Side-Chain Replacements in a Minibinder for a DUF6314 Protein

The target is a DUF6314 domain-containing protein from Capsulimonas.

Target sequence: MKGIPTTENSNRLLARLRRVRQLAFTASSNSDAGWNAKGEGVVAIDETSPEQIVFRETGHWIAPNGKRFRFHNVYRWTRLSEEVVRLEHLRMGVTRPVLLFDLTPSGEACWVSVTGHQCKQDCYTAELWVEESGVQLEWIVEGPERRDVIGYVYE

Starting sequence of the 88-residue binder: DDDDDYDSPPLWWFYFDDYVIFLYPGQNPDETVFVIELKDPDALDDAIDDALEIYAANFNIDIDDIDKYVDIELEQIGDNVYVLRIYR

The predicted pose of the binder on its target:
Amino acid sequence: MKGIPTTENSNRLLARLRRVRQLAFTASSNSDAGWNAKGEGVVAIDETSPEQIVFRETGHWIAPNGKRFRFHNVYRWTRLSEEVVRLEHLRMGVTRPVLLFDLTPSGEACWVSVTGHQCKQDCYTAELWVEESGVQLEWIVEGPERRDVIGYVYE
Amino acid sequence: DDDDDYDSPPLWWFYFDDYVIFLYPGQNPDETVFVIELKDPDALDDAIDDALEIYAANFNIDIDDIDKYVDIELEQIGDNVYVLRIYR
């Protein structure tokens, strides 16, 4: 029985991300004051260089009571090295990025945030799984009295 | 100026013709934070109404009664940029 190479690298991850065309997400919280929504939409890819791609996301955010709101997000993925991919949120354009995570391989088909992103009392972390059909990305926002999880499925 | 540009990522942003509304986690469990960036300076009231609609939809509150359930604070933090804080 032959072994299968299991080493992830940034080129493999970016190649998979370039094929993404749609998304779905679910947000849940263990707090009564948290956000519990779901969403679905499409992803338009803008390849600015071999090392950088932009996800332009549009779709609908669906509240627990069923009301729907149009949402947008723009994320930028950047290969910083063979083992590091940077994810940034492009708030209102490319000139004011917000760093979300630097991701590094962790075991088979998995990437994890290198360090938690600390903002005031909250720690932002992420895990990413590469699958046959796409990519799953899980954000975790954890503070003293809350744990919010947002799971994205990109296909 | 530790509130400048908010160094945390928003959870989501909601795009409208005349403004964008960013949703951030609050600093406390009872707090919700919206950042409103206006494209049309005259659209602030409409933007606040839309932020309250999003809030009410998530927490199953009748928008007509929202002032019975929450306290609201509005702060201008830049040219056409406002922070709307909602407390339960």
């Amino acid at each position: 029985m032959k072994g299968i190479p299991t080493t992830e690298n940034s080129n493999r991850l970016l190649a998979r991300l370039r094929r993404v065309r749609q998304l779905a997400f679910t947000a849940s919280s263990n707090s009564d004051a948290g956000w519990n929504a779901k969403g679905e939409g499409v992803v338009a890819i803008d390849e600015t260089s071999p090392e950088q791609i932009v996800f332009r996301e549009t779709g609908h955010w669906i509240a627990p009571n069923g009301k729907r709101f149009r949402f947008h997000n723009v994320y930028r993925w950047t290969r910083l090295s063979e083992e590091v991919v940077r994810l940034e949120h492009l708030r209102m354009g490319v000139t004011r990025p917000v760093l979300l995570f630097d991701l590094t391989p962790s075991g088979e088909a998995c990437w994890v945030s290198v360090t938690g992103h600390q903002c005031k009392q909250d720690c932002y972390t992420a895990e990413l799984w590469v699958e046959e059909s796409g990519v799953q990305l899980e954000w975790i926002v954890e503070g003293p009295e809350r744990r919010d999880v947002i799971g994205y499925v990109y296909e | 100026d530790d509130d400048d540009d908010y160094d945390s990522p928003p959870l989501w942003w909601f795009y409208f013709d005349d403004y964008v509304i960013f949703l951030y986690p609050g600093q406390n469990p009872d707090e919700t934070v919206f950042v409103i960036e206006l494209k049309d300076p005259d659209a602030l009231d409409d933007a606040i109404d839309d932020a309250l609609e999003i809030y009410a939809a998530n927490f199953n509150i009748d928008i007509d009664d929202i002032d019975k359930y929450v306290d609201i604070e509005l702060e201008q933090i830049g040219d056409n940029v406002y922070v709307l804080r909602i407390y339960r």

Every structure and binding outcome described here comes from computation rather than experiment.

The binder replacements S8G/I54L/Y55W are predicted to leave the design about as potent as the parent sequence. Glycine in the loop gives up serine's packing against target C119 and Y124. In the helix, L54 keeps target W61 and F69 but loses W35, which the larger W55 still only grazes. The starting sequence remains the parent.

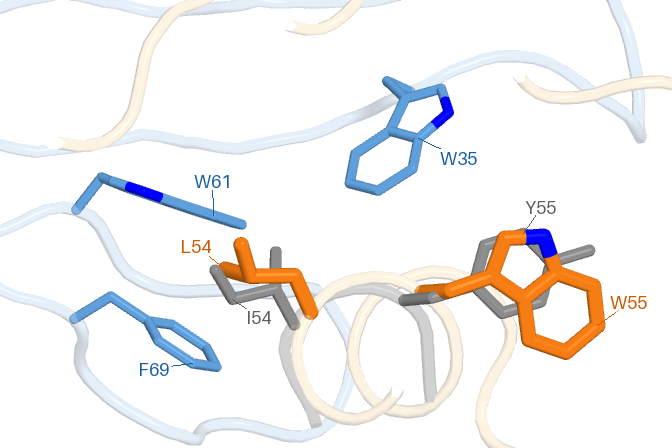
I54L and Y55W beside target W35, W61 and F69, with old side chains in gray, new ones in orange and target residues in blue. These views use one predicted model apiece and draw its polar contacts as dashes; some don't hold up in repeat predictions, and the text doesn't count them.

As for L11V/D30R, the binder ends up with about the same predicted affinity. In the first strand, valine settles against target I150, which leucine only brushed. Loop position 30 stays at the fringe of target A33, whose methyl group offers nothing to either charge. Neither replacement is kept.

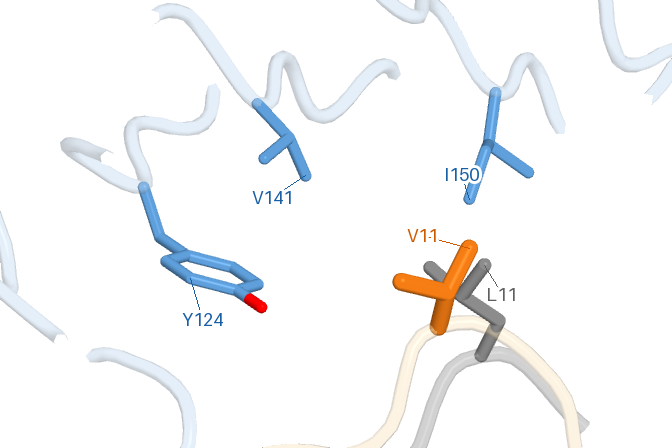
L11V with target Y124, V141 and I150.

The pair D7N/G26A is classed as affinity-neutral in the predictions. Loop position 7 meets the target only lightly, charged or not. A26 gains a backbone hydrogen bond to target R146, while binder P9 trades target W139 for V98. The parent is unchanged.

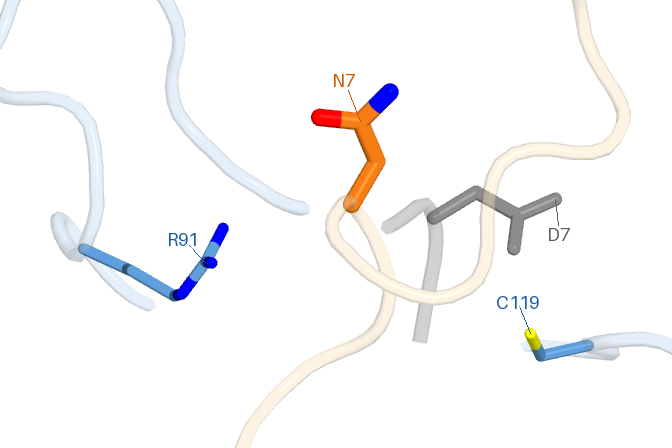
D7N with target R91 and C119.

In the calculations, D7I/W12D/Y55W weakens binding, and the design is discarded. No reliable bound arrangement emerges, so the new contacts are unknown. In the parent, W12 projects from the first strand into a hydrophobic pocket of target F25, A27, W35, W61 and I150. Burying a carboxylate there would be costly, making W12D the likeliest cause, although it is not tested alone.

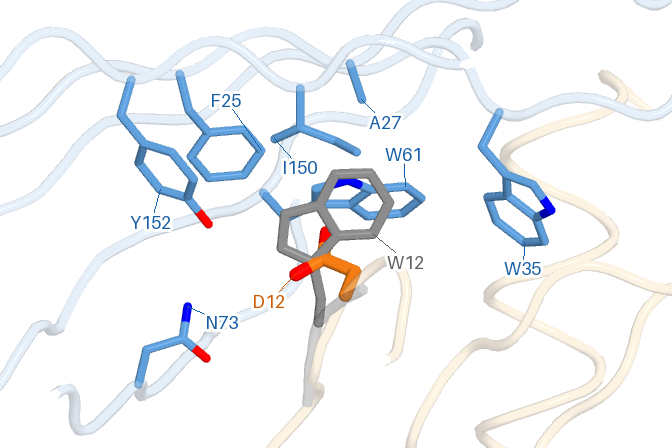
W12D with target F25, A27, W35, W61 and I150.

D30R alone may leave the binder equally potent, according to the model. Arginine, like aspartate, only skims target A33, which suggests that charge matters little at this loop position. The parent retains D30.

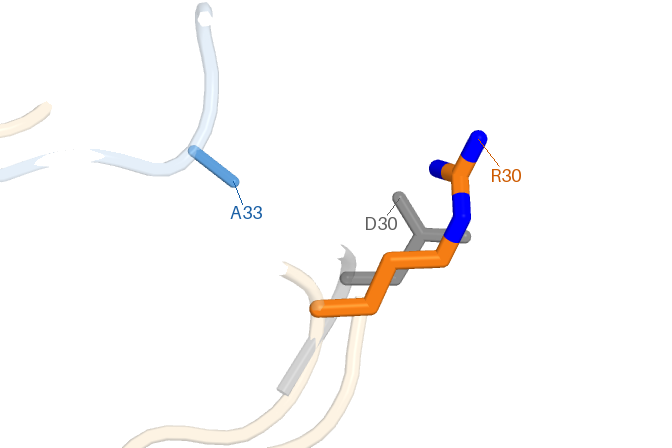
D30R with target A33.

With F22Y, the binder is expected to bind about as well as before. The ring, in the second strand, still lies against target R91, and its new hydroxyl forms a hydrogen bond to that residue's backbone. The bond may merely repay the cost of taking the hydroxyl out of water. F22 stays.

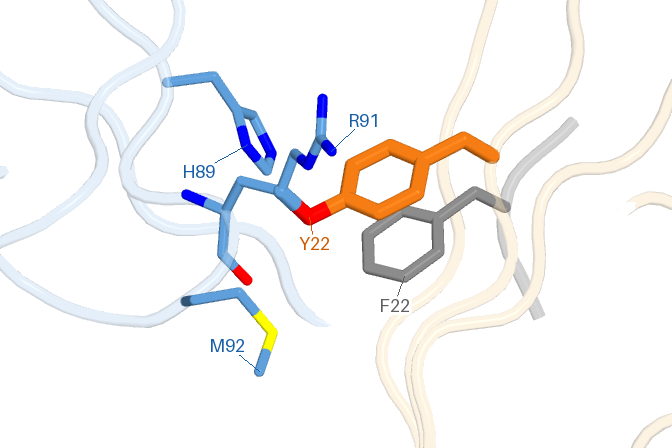
F22Y with target H89, R91 and M92.

The computed verdict on W12I/F59M is affinity-neutral. Isoleucine withdraws from most of the tryptophan's pocket and only grazes target W61, while methionine in the helix keeps target A33 but loses W35. New contacts from binder L11 to target I150 and from the backbone of binder E31 to target R146 may compensate. The pair is not adopted, but it suggests that position 12 tolerates a smaller nonpolar residue.

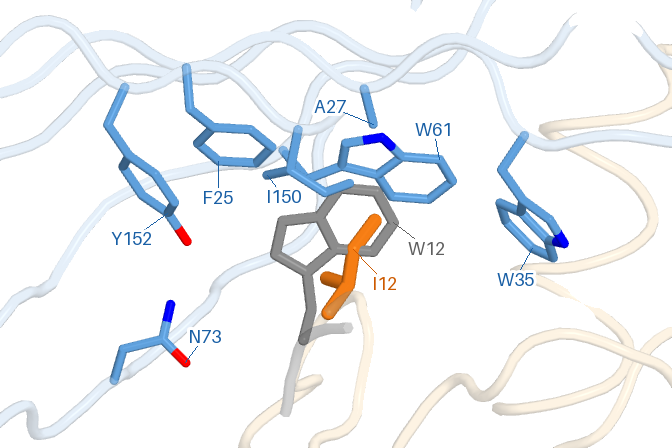
W12I with target F25, A27, W35, W61 and I150.

The combination P9L/Q27G/A57V is predicted to weaken binding and is set aside. L9 keeps target L100 and Y124 and adds a backbone hydrogen bond to the latter, but loses W139. G27 gives up target K120. V57 still meets target K67 and F69, yet its helix neighbor N58 loses a hydrogen bond to the backbone of target G34. With losses in several places, no single replacement can be blamed.

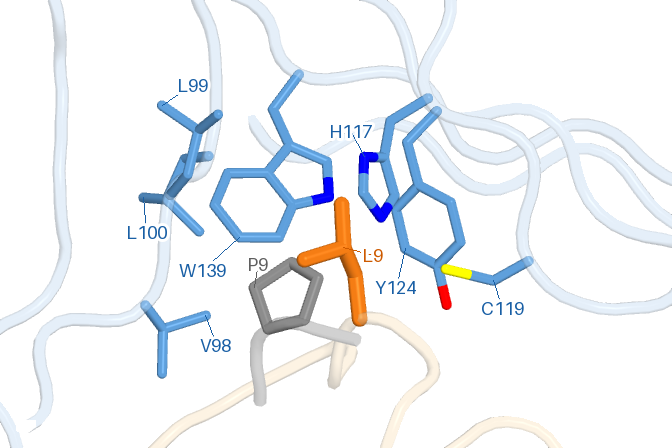
P9L with target L100, Y124 and W139.

L11P/V35I/K39L may render the binder neither more nor less potent in the model. P11 rests against target Y124 and I150, more firmly than leucine did, but binder P10 loses target H89 and binder W12 loses target W61. Binder positions 35 and 39 have little or no target contact before or after. The gains and losses may cancel, and the parent stands.

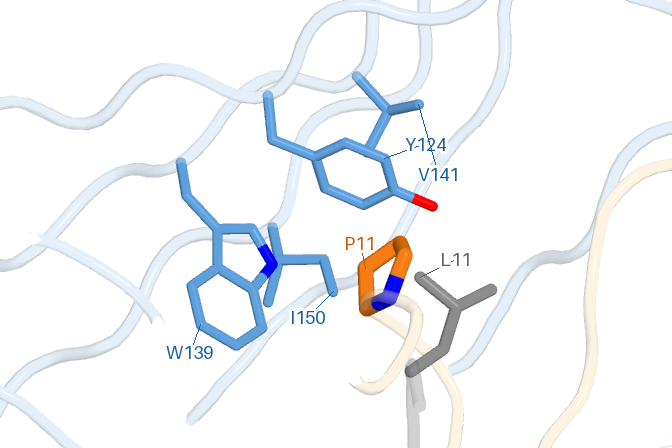
L11P with target Y124, W139, V141 and I150.

As for A57L, the binder ends up binding worse in the prediction. Leucine keeps the alanine's contacts with target K67 and F69 and adds A63, but binder N58 loses target P64 and binder W13 loses target L90. The helix probably sits too close to the target here to accept extra bulk without shifting, a reading consistent with the design containing A57V. Alanine is retained.

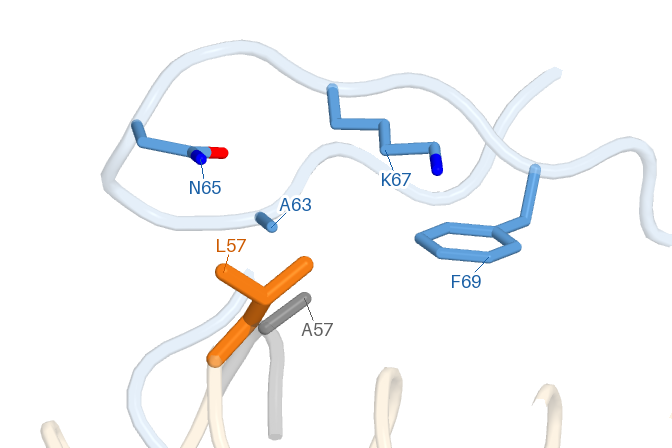
A57L with target A63, K67 and F69.

The set D3S/P10G/E37R is rated affinity-neutral by computation. It removes the salt bridges from binder D3 to target K120 and from binder E37 to target R91, and loosens position 10 from target H89. Binder Y6 gains a backbone hydrogen bond to R91. The contacts do not fully explain the tolerance, though exposed salt bridges often contribute little. The parent stays as it is.

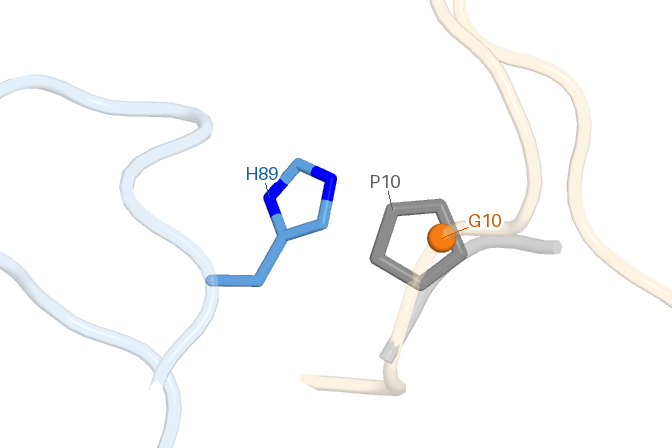
P10G with target H89.

In the calculations, P9I leaves binding essentially unchanged. Isoleucine keeps the proline's contacts with target L100, Y124 and W139 and reaches F101 and H117, while binder P10 loses target H89. Either nonpolar residue appears to suit this patch, and P9 remains.

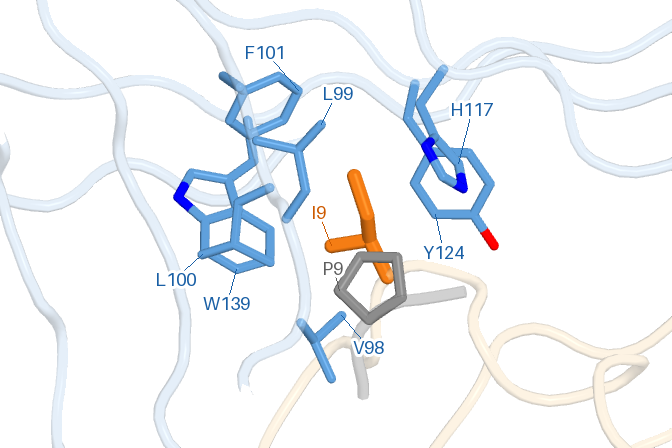
P9I with target L100, F101, H117, Y124 and W139.

W13T is predicted to render the binder more potent. The tryptophan, in the first strand, spreads over target H72 to V74 and H89 to M92. Threonine gives up that packing but keeps the backbone pairing with H72 and adds hydrogen bonds to the H72 backbone and to N73. Its branched side chain favors strands, and its hydroxyl plausibly suits this polar edge better than a bulky ring does. This design becomes the parent sequence.

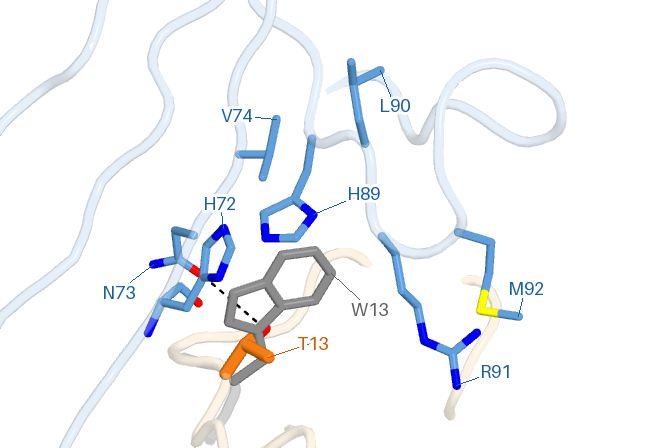
W13T with target H72, N73, H89 and R91.

With Y24F, the binder ends up with a computed affinity close to that of the new parent. Removing the hydroxyl from this second-strand residue breaks a hydrogen bond to target R91 and leaves only a glancing contact. That bond appears dispensable, and Y24 is left in place.

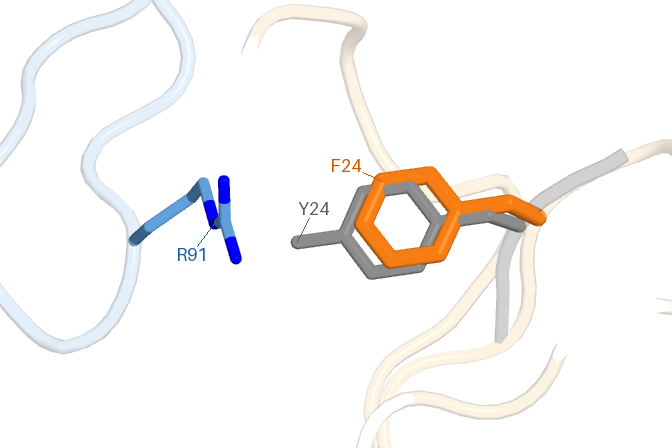
Y24F with target R91.

The pair W12F/Y15E is classed as affinity-enhancing in the predictions. Phenylalanine still fills the pocket at target F25, A27, W61 and I150. It releases target W35, which binder F34 now contacts. E15 keeps the tyrosine's backbone pairing with target R70, whose positive charge may favor glutamate. The gain comes despite a lost hydrogen bond from binder T13 to target N73, and it cannot be assigned to either replacement alone. Both enter the parent sequence.

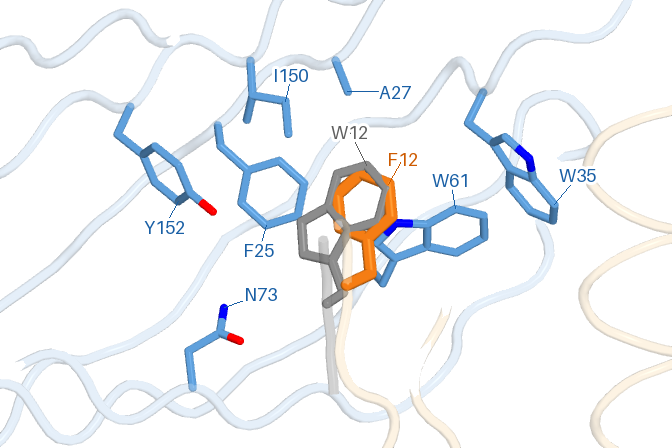
W12F with target F25, A27, W35, W61 and I150.

In the calculations, D1S/S8R/N28T strengthens binding. Serine at loop position 8 meets only target C119, whereas arginine also lies against Y124 and forms a salt bridge with D122. Neither S1 nor T28 holds a lasting target contact, so S8R is the likeliest contributor, though it is not isolated. Binder T13 also regains its bond to target N73, and binder E15 contacts target H72. All three replacements are carried forward.

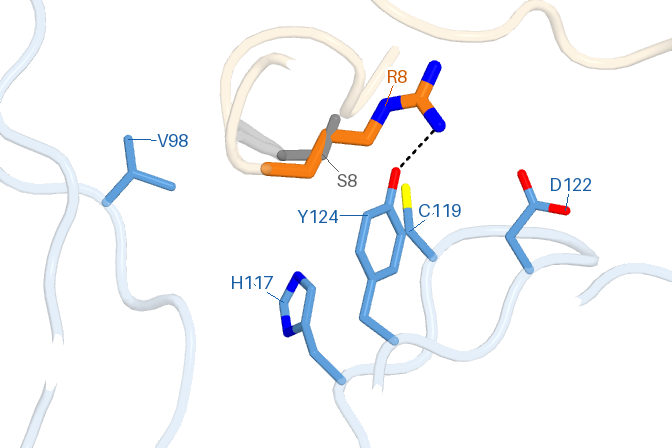
S8R with target C119, D122 and Y124.

The best design overall is therefore D1S/S8R/W12F/W13T/Y15E/N28T. It is predicted to bind far better than the starting sequence, and its interface is modelled with confidence.

Final binder sequence: SDDDDYDRPPLFTFEFDDYVIFLYPGQTPDETVFVIELKDPDALDDAIDDALEIYAANFNIDIDDIDKYVDIELEQIGDNVYVLRIYR

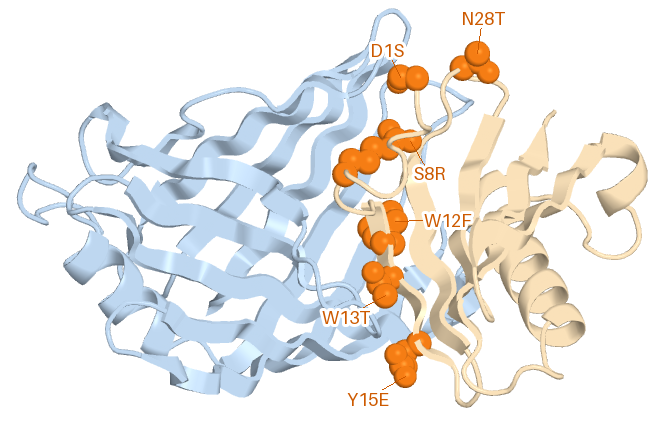
The whole final complex, with the target in pale blue, the binder in pale orange and the side chains that differ from the start as orange spheres.

The predictions favor a binder whose first strand pairs with the target backbone at R70 and H72 and presents two different faces. On one, nonpolar residues at binder positions 12 and 14 cover the pocket around target F25, A27, W61, F69 and I150, with phenylalanine at both in the best design. On the other, a small hydrogen-bonding threonine at 13 is preferred to tryptophan beside target H72 and N73, and glutamate fits at 15.

In the preceding loop, the predictions favor a nonpolar residue at 9 against target L100, Y124 and W139, and probably arginine at 8 to reach target D122. The helix does best as it began: I54 and F59 cover target W35, N58 bonds to the backbone of target G34 and N36, and position 57 stays small beside target F69.

The changes to avoid are extra bulk at binder position 57 and, on less direct evidence, a charge at 12. Reversing the charge at 30, or adding or removing the hydroxyls at 22 and 24 near target R91, makes little predicted difference.